Mutating an antibody Fv against a Desulfovibrio protein

The target is a dinitrogenase iron-molybdenum cofactor biosynthesis domain-containing protein from Desulfovibrio, or possibly one domain of it: MKKILIALHGDEVSPRFDQTGEAWIGTIHDGAIMRRRNVVLPQASSEGLCHLAVTEGVDAIVCGGIEDEFYQYLHWKRITVYDNVIGPMEQVAQAYMEGSLAAGAVFTEGEQP

The starting binder is an antibody Fv with a heavy and a light chain: VH: QVQLQQPGTDLVKPGASVKLSCKASGYTSTSLNIHWVKQRPGQGLEWIGNIFTSFEVANQNEKFKNKATLTVDKSSSTAYMHLSSLTSEDSAVYYCAIYINRHLYWGQGTTLTVSS VL: DIVMTQSQKFMSTSVGDRVSVTCKASQNVNNYVAWYQQKPGQSPKALIYSATNRVSGVPDRFTGSGSGTDFTLTISDVQSEDLTEYFCEQNLNGPYTFGGGTKLEIK

Residues are numbered sequentially along each chain, not by an antibody convention. Binder residues are marked heavy or light. All structures and outcomes here come from computation, not from laboratory measurement.

The site is largely helical and mixes acidic, polar and aromatic side chains. In the starting model, heavy CDR-H1 and CDR-H2 gather around target Glu69, and CDR-H2 also meets target Glu47, Cys50, Phe70, Gln72, Tyr73 and Trp76. Heavy CDR-H3 reaches target Asp68 and Gln72, while the light chain touches target His75, Trp76 and Arg78. Each design is made from and compared with the working design, the best so far, which at first is the starting Fv.

What happens with heavy Ser31Ile and heavy Leu32Ile, neighbours in CDR-H1?

Prediction: The design is predicted to bind far worse, and neither mutation is kept. Heavy Ser31 hydrogen-bonds to target Glu69 and rests against it. Isoleucine has no hydroxyl and only packs against target Glu69 and Phe70. At heavy position 32, the backbone hydrogen bond to Glu69 disappears. Two adjacent β-branched residues may shift the loop, but neither the individual mutations nor the lost bonds can be singled out as the cause.

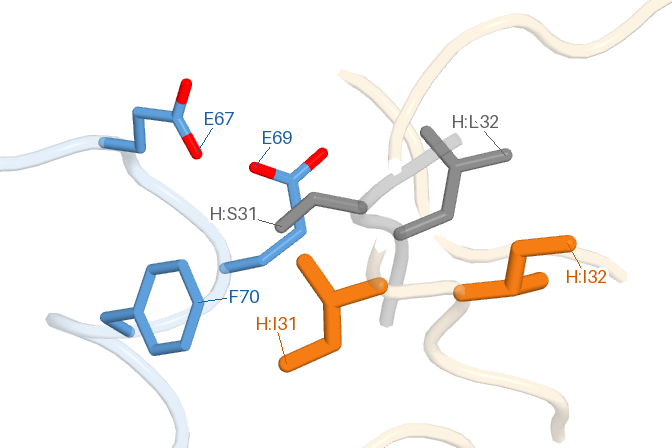
Heavy Ser31Ile and Leu32Ile beside target Glu67, Glu69 and Phe70, with old side chains in gray, new ones in orange and target residues in blue. Throughout, dashed lines are the polar contacts of just the one model drawn; a bond that most other predictions lack is treated as absent in the text.

How does the Fv respond to heavy Phe55Pro in CDR-H2 with light Asn93Arg in CDR-L3?

Prediction: The pair is predicted to impair binding severely and is dropped. Heavy Phe55 lies against target Glu47, Cys50, Phe70 and Tyr73, and light Asn93 hydrogen-bonds to target Arg78. The mutant has no reliable modelled position on the target. Proline removes a broad ring and constrains the backbone, while arginine brings positive charge near Arg78. Either could be responsible.

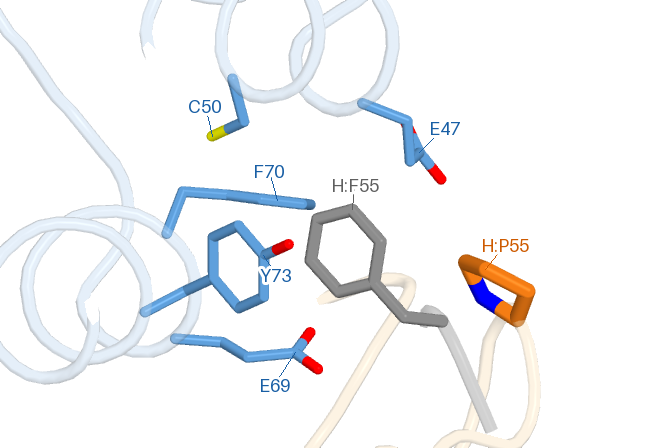
Heavy Phe55Pro, laid onto the earlier design's pose, with target Glu47, Cys50, Glu69, Phe70 and Tyr73.

What does heavy Thr53Ser do in CDR-H2?

Prediction: This design is predicted to bind better and becomes the working design. Both threonine and serine hydrogen-bond to target Glu69 through the backbone, so losing the methyl group leaves that contact intact. Nearby, heavy Asn33 now packs against Glu69. The smaller side chain may let the loops settle differently around the glutamate.

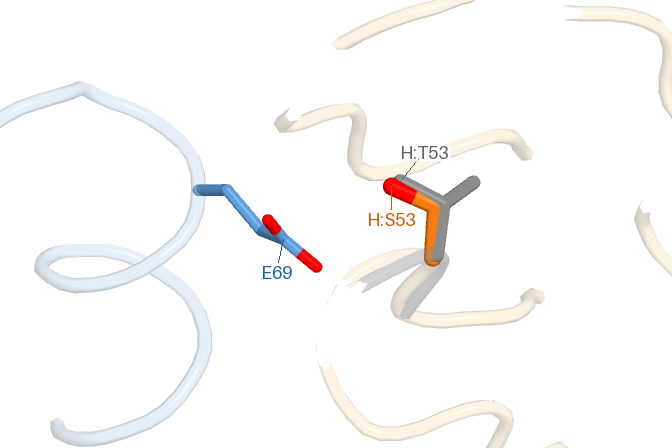
Heavy Thr53Ser beside target Glu69.

What follows from heavy Phe52Arg in CDR-H2 together with light Asn93Gln?

Prediction: Much worse binding is predicted, so the working design stands. Heavy Phe52 sits among target Glu69, Gln72, Tyr73 and Trp76, and light Asn93 bonds to target Arg78. The model cannot place the mutant with confidence. Arginine might seem a good partner for Glu69, but a flexible, charged chain is probably a poor substitute for a ring among aromatic neighbours. The longer amide at light position 93 may also contribute.

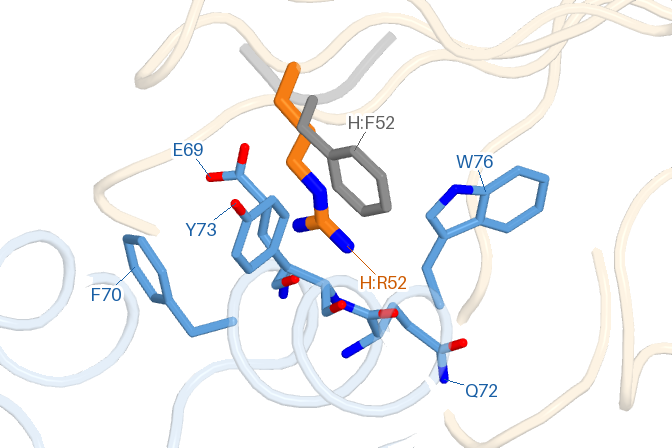
Heavy Phe52Arg, laid onto the earlier design's pose, with target Glu69, Phe70, Gln72, Tyr73 and Trp76.

What is the effect of heavy Asn50Lys, at the start of CDR-H2?

Prediction: On its own, this mutation is predicted to impair binding greatly, and it is discarded. Heavy Asn50 only grazes target Trp76, yet with lysine there the complex has no dependable arrangement. A long, charged side chain may be hard to accommodate at the base of the loop. A residue can matter even when it makes little contact.

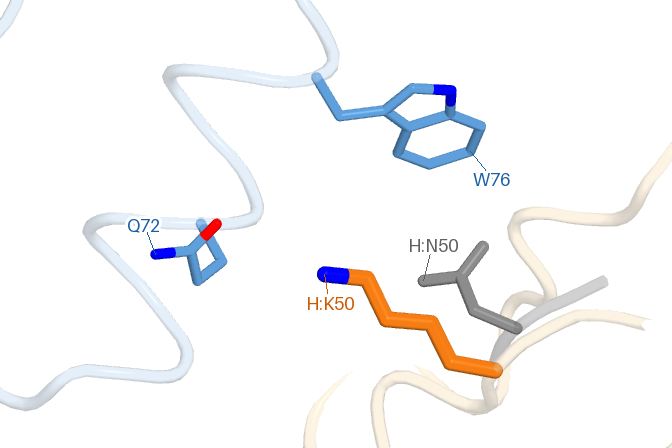
Heavy Asn50Lys near target Gln72 and Trp76.

How does heavy Phe52Ser fare?

Prediction: The Fv is predicted to bind far worse, and phenylalanine stays. Serine is too small to replace the ring's packing against target Glu69, Gln72, Tyr73 and Trp76, and no convincing placement emerges. Since nothing else changes, this design isolates heavy position 52 and suggests that its nonpolar bulk helps seat the antibody.

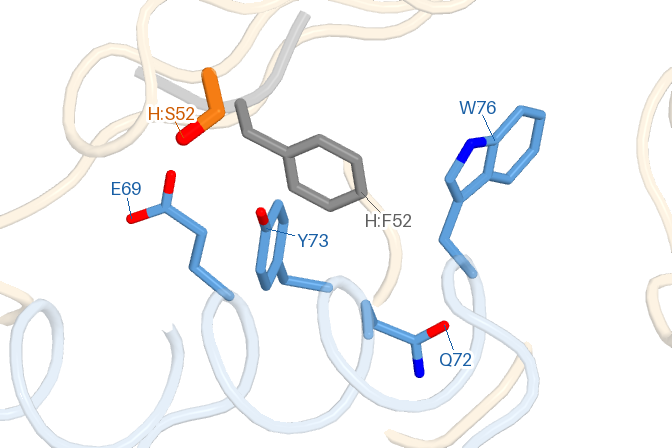
Heavy Phe52Ser, laid onto the earlier design's pose, with target Glu69, Gln72, Tyr73 and Trp76.

What comes of heavy Phe55Tyr combined with light Gly94Leu in CDR-L3?

Prediction: The combination is predicted to impair binding sharply and is set aside. Before the change, heavy Phe55 contacts target Glu47, Cys50, Phe70 and Tyr73, while light Gly94 just brushes target Trp76. Afterwards the binding geometry is uncertain. Tyrosine's hydroxyl may not fit the ring's surroundings, or leucine may crowd a loop that relies on glycine's flexibility. This design cannot distinguish the two.

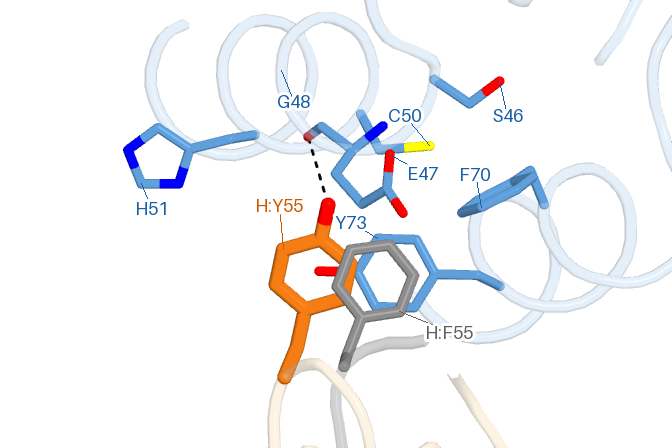
Heavy Phe55Tyr among target Ser46, Glu47, Gly48, Cys50, His51, Phe70 and Tyr73.

Where do heavy Ser31Leu and light Asn31Ser, in CDR-H1 and CDR-L1, take the design?

Prediction: Together they are predicted to improve binding, and both enter the working design. Going in, heavy Ser31 hydrogen-bonds to target Glu67 and Glu69 and packs against Glu69 and Phe70. Leucine instead lies against Glu67 and Phe70. Light position 31 has no lasting target contact with either residue. Elsewhere, heavy Leu32 loses its backbone bond to Glu69, heavy Phe52 its packing on Glu69, and heavy Ser54 its packing on target Glu47.

Leucine may suit Phe70, but the contacts do not readily explain the gain, and neither mutation is isolated. The Glu69 bonds lost in the earlier isoleucine design are lost here too, so they appear dispensable in some settings.

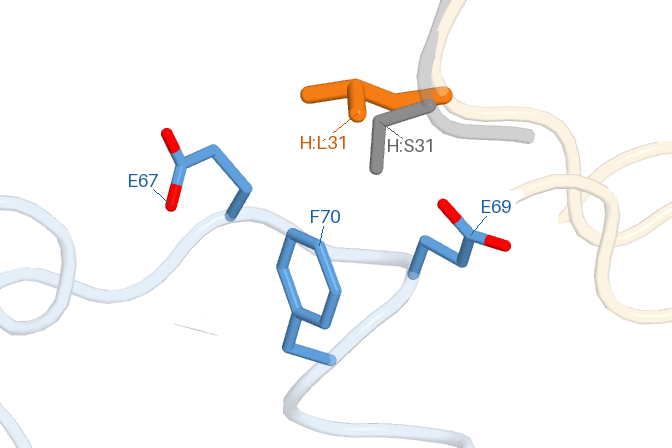
Heavy Ser31Leu beside target Glu67, Glu69 and Phe70.

What happens when heavy Leu31Ser and heavy Asn33Ser in CDR-H1 are joined by light Pro95Ile in CDR-L3?

Prediction: Better binding is predicted, and all three are carried forward. Heavy Ser31 trades leucine's contact with target Glu67 for packing and a hydrogen bond at Glu69, while still touching Phe70. Heavy Ser33 keeps asparagine's packing against Glu69 and adds a hydrogen bond to target Gln72. Heavy His35 also bonds to Gln72, and heavy Leu32 and Phe52 recover their Glu69 contacts.

Light position 95 stays out of steady contact with the target. Heavy Trp47 loses its packing on target Trp76, light Asn91 its backbone bond to target His75, and light Asn93 its bond to target Arg78. Small hydroxyl side chains may fit the polar network around Glu69 and Gln72 well enough to outweigh those losses, though the credit belongs to the set.

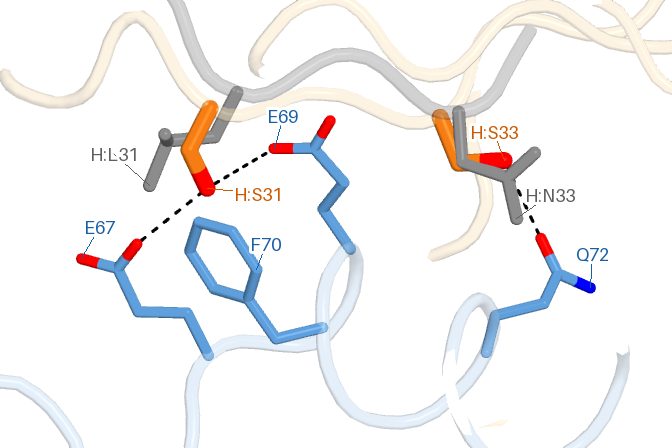
Heavy Leu31Ser and Asn33Ser with target Glu67, Glu69, Phe70 and Gln72.

What do light Gly94Pro and light Tyr96His do within CDR-L3?

Prediction: This design is predicted to bind worse and is not adopted. Light Gly94 hardly meets target His75, whereas proline packs against target Trp76 and Arg78. Light Tyr96 hydrogen-bonds to target Gln72, which the shorter histidine scarcely reaches. Light Leu92 gains a backbone bond to His75, while light Asn93 loses its own and its packing on Arg78. The new packing apparently fails to offset the lost Gln72 bond, the rearranged loop, or both.

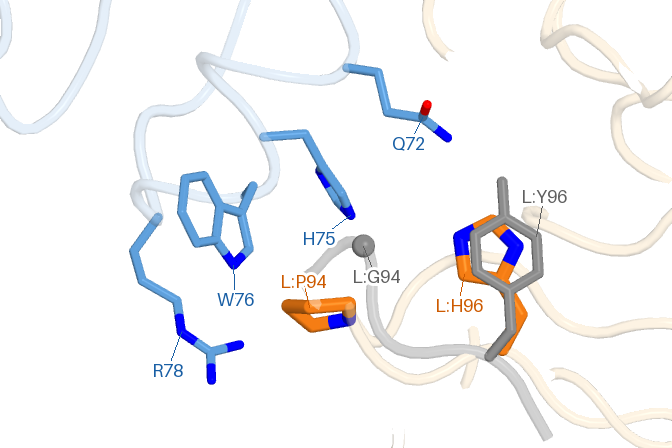
Light Gly94Pro and Tyr96His with target Gln72, His75, Trp76 and Arg78.

What does heavy Ser53Thr, a return to the starting residue, do now?

Prediction: Predicted binding is about the same, and serine remains. The backbone bond to target Glu69 persists with either side chain. Serine's earlier advantage therefore seems to depend on context, perhaps on heavy Asn33, which gained a contact then and has since been replaced.

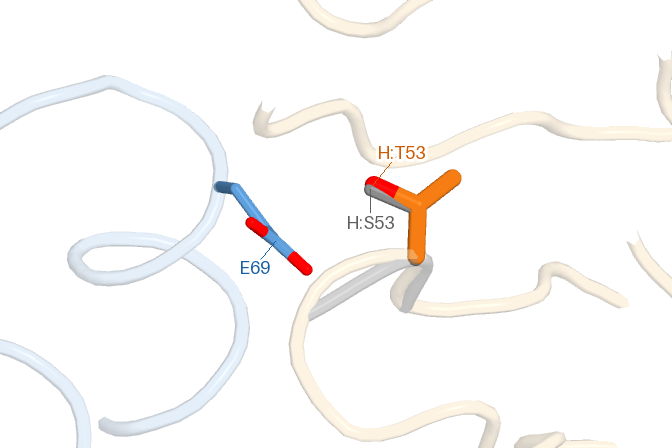
Heavy Ser53Thr beside target Glu69.

How do heavy Leu32Asp, heavy Phe52Trp and light Tyr32Arg, in CDR-H1, CDR-H2 and CDR-L1, work out together?

Prediction: They are predicted to impair binding heavily, and none is retained. Heavy Asp32 loses leucine's backbone bond to target Glu69, possibly because the two acids repel. Heavy Trp52 still packs against target Gln72, Tyr73 and Trp76, but exchanges packing on Glu69 for a bond to its backbone. Light Arg32 gives up tyrosine's contact with target His75 and forms a salt bridge with target Asp68.

Heavy Tyr99 gains bonds to Asp68 and Gln72, and heavy Arg102 packs against Asp68. However, heavy Ser33 loses its Glu69 packing, and both it and heavy His35 lose their Gln72 bonds. The added charge or larger ring may disrupt this network at a cost the new contacts cannot repay.

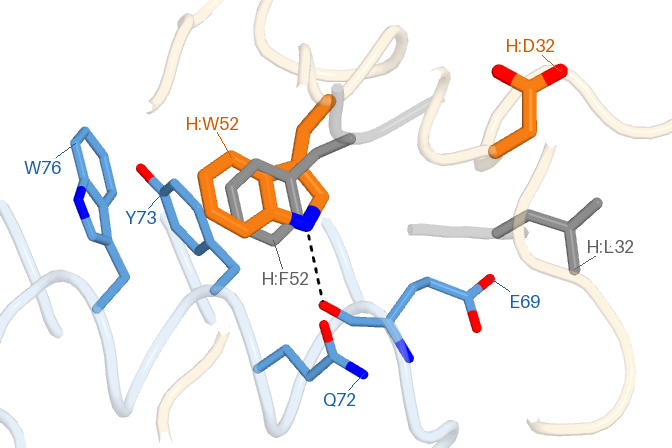
Heavy Phe52Trp and Leu32Asp with target Glu69, Gln72, Tyr73 and Trp76.

What about heavy Leu32Thr?

Prediction: The Fv is predicted to bind about as well as before, and leucine stays. Threonine preserves the backbone bond to target Glu69, although heavy Tyr99 loses its packing on target Tyr71. A contact made by the backbone can survive a change of side chain. Threonine is β-branched, so branching here does not by itself explain the isoleucine design.

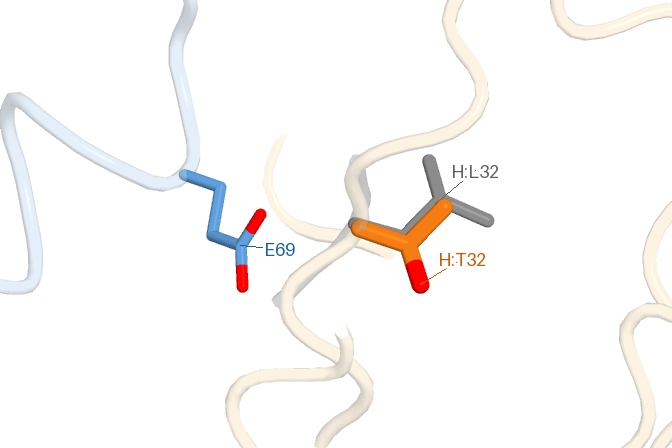
Heavy Leu32Thr beside target Glu69.

What difference does light Asn93Tyr make?

Prediction: Little change in binding is predicted, so asparagine is kept. Both residues bond to target His75 through the backbone and pack against target Arg78. Tyrosine also leans on His75, without evident benefit. This position seems to have room for a ring but no need of one.

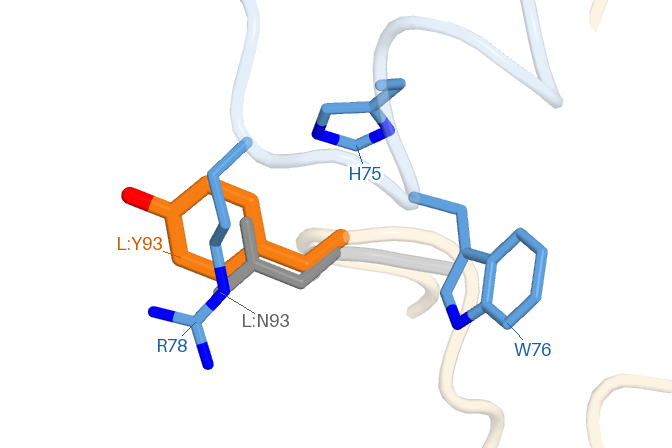
Light Asn93Tyr with target His75, Trp76 and Arg78.

What results from heavy Phe52Ile, heavy Ile100His in CDR-H3 and light Asn91His in CDR-L3?

Prediction: The design is predicted to bind worse, leaving the working design unchanged. Heavy Ile52 keeps contact with target Glu69, Tyr73 and Trp76 but misses Gln72. Heavy His100 hydrogen-bonds to target Asp68, which isoleucine only skims. Light position 91 remains at the fringe of target His75. Heavy Ser53 gains a bond to Glu69, but heavy Ser31 loses its packing on target Phe70, and heavy Leu32 and Ser33 lose their Glu69 contacts. Isoleucine may fill the ring's place only partly, though the histidines could share the responsibility.

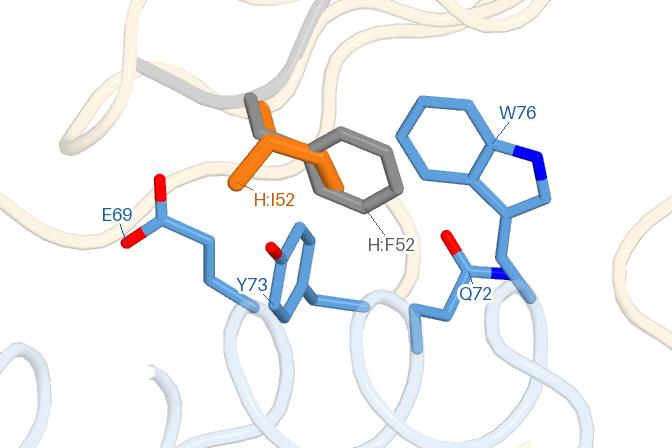
Heavy Phe52Ile with target Glu69, Gln72, Tyr73 and Trp76.

The best design overall carries heavy Asn33Ser and Thr53Ser with light Asn31Ser and Pro95Ile, heavy position 31 having returned to serine. It has a confidently modelled interface and is predicted to bind far better than the starting Fv.

Its sequence is: VH: QVQLQQPGTDLVKPGASVKLSCKASGYTSTSLSIHWVKQRPGQGLEWIGNIFSSFEVANQNEKFKNKATLTVDKSSSTAYMHLSSLTSEDSAVYYCAIYINRHLYWGQGTTLTVSS VL: DIVMTQSQKFMSTSVGDRVSVTCKASQNVNSYVAWYQQKPGQSPKALIYSATNRVSGVPDRFTGSGSGTDFTLTISDVQSEDLTEYFCEQNLNGIYTFGGGTKLEIK

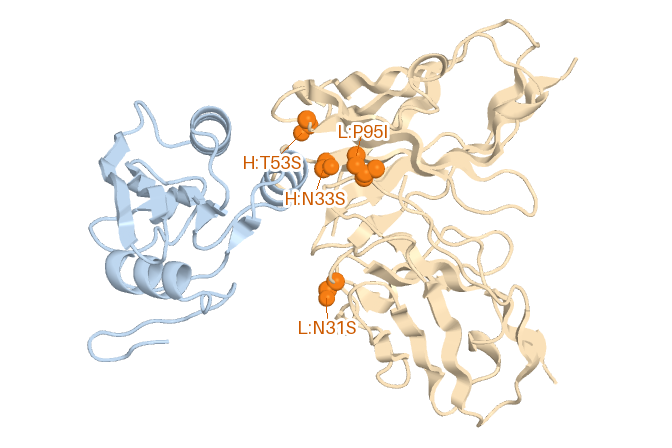
The final complex, with the target in pale blue, the binder in pale orange and side chains that differ from the start as orange spheres.

For this target, the predictions favor aromatic packing beside a close polar network. Phenylalanine at heavy 52 spans target Glu69, Gln72, Tyr73 and Trp76, and phenylalanine at heavy 55 covers target Glu47, Cys50, Phe70 and Tyr73. Every design replacing either is predicted to bind worse, although only Phe52Ser is tested alone.

Around target Glu69, the favored design has small hydroxyl side chains at heavy 31, 33 and 54, with backbone bonds from heavy 32, 53 and 54. Target Gln72 takes hydrogen bonds from heavy Ser33, heavy His35 and light Tyr96. Further support comes from heavy Val57 and Asn59 at target Trp76, light Tyr32 and Asn93 at target His75, and heavy CDR-H3 at target Asp68 and Tyr71, with heavy Arg102 forming a salt bridge to target Asp83.

The predictions tolerate threonine at heavy 32 or 53 and tyrosine at light 93. They argue against lysine at heavy 50 and serine at heavy 52 and, less directly, against replacing light Gly94 or gaining contacts at Asp68 at the expense of the network around Glu69 and Gln72.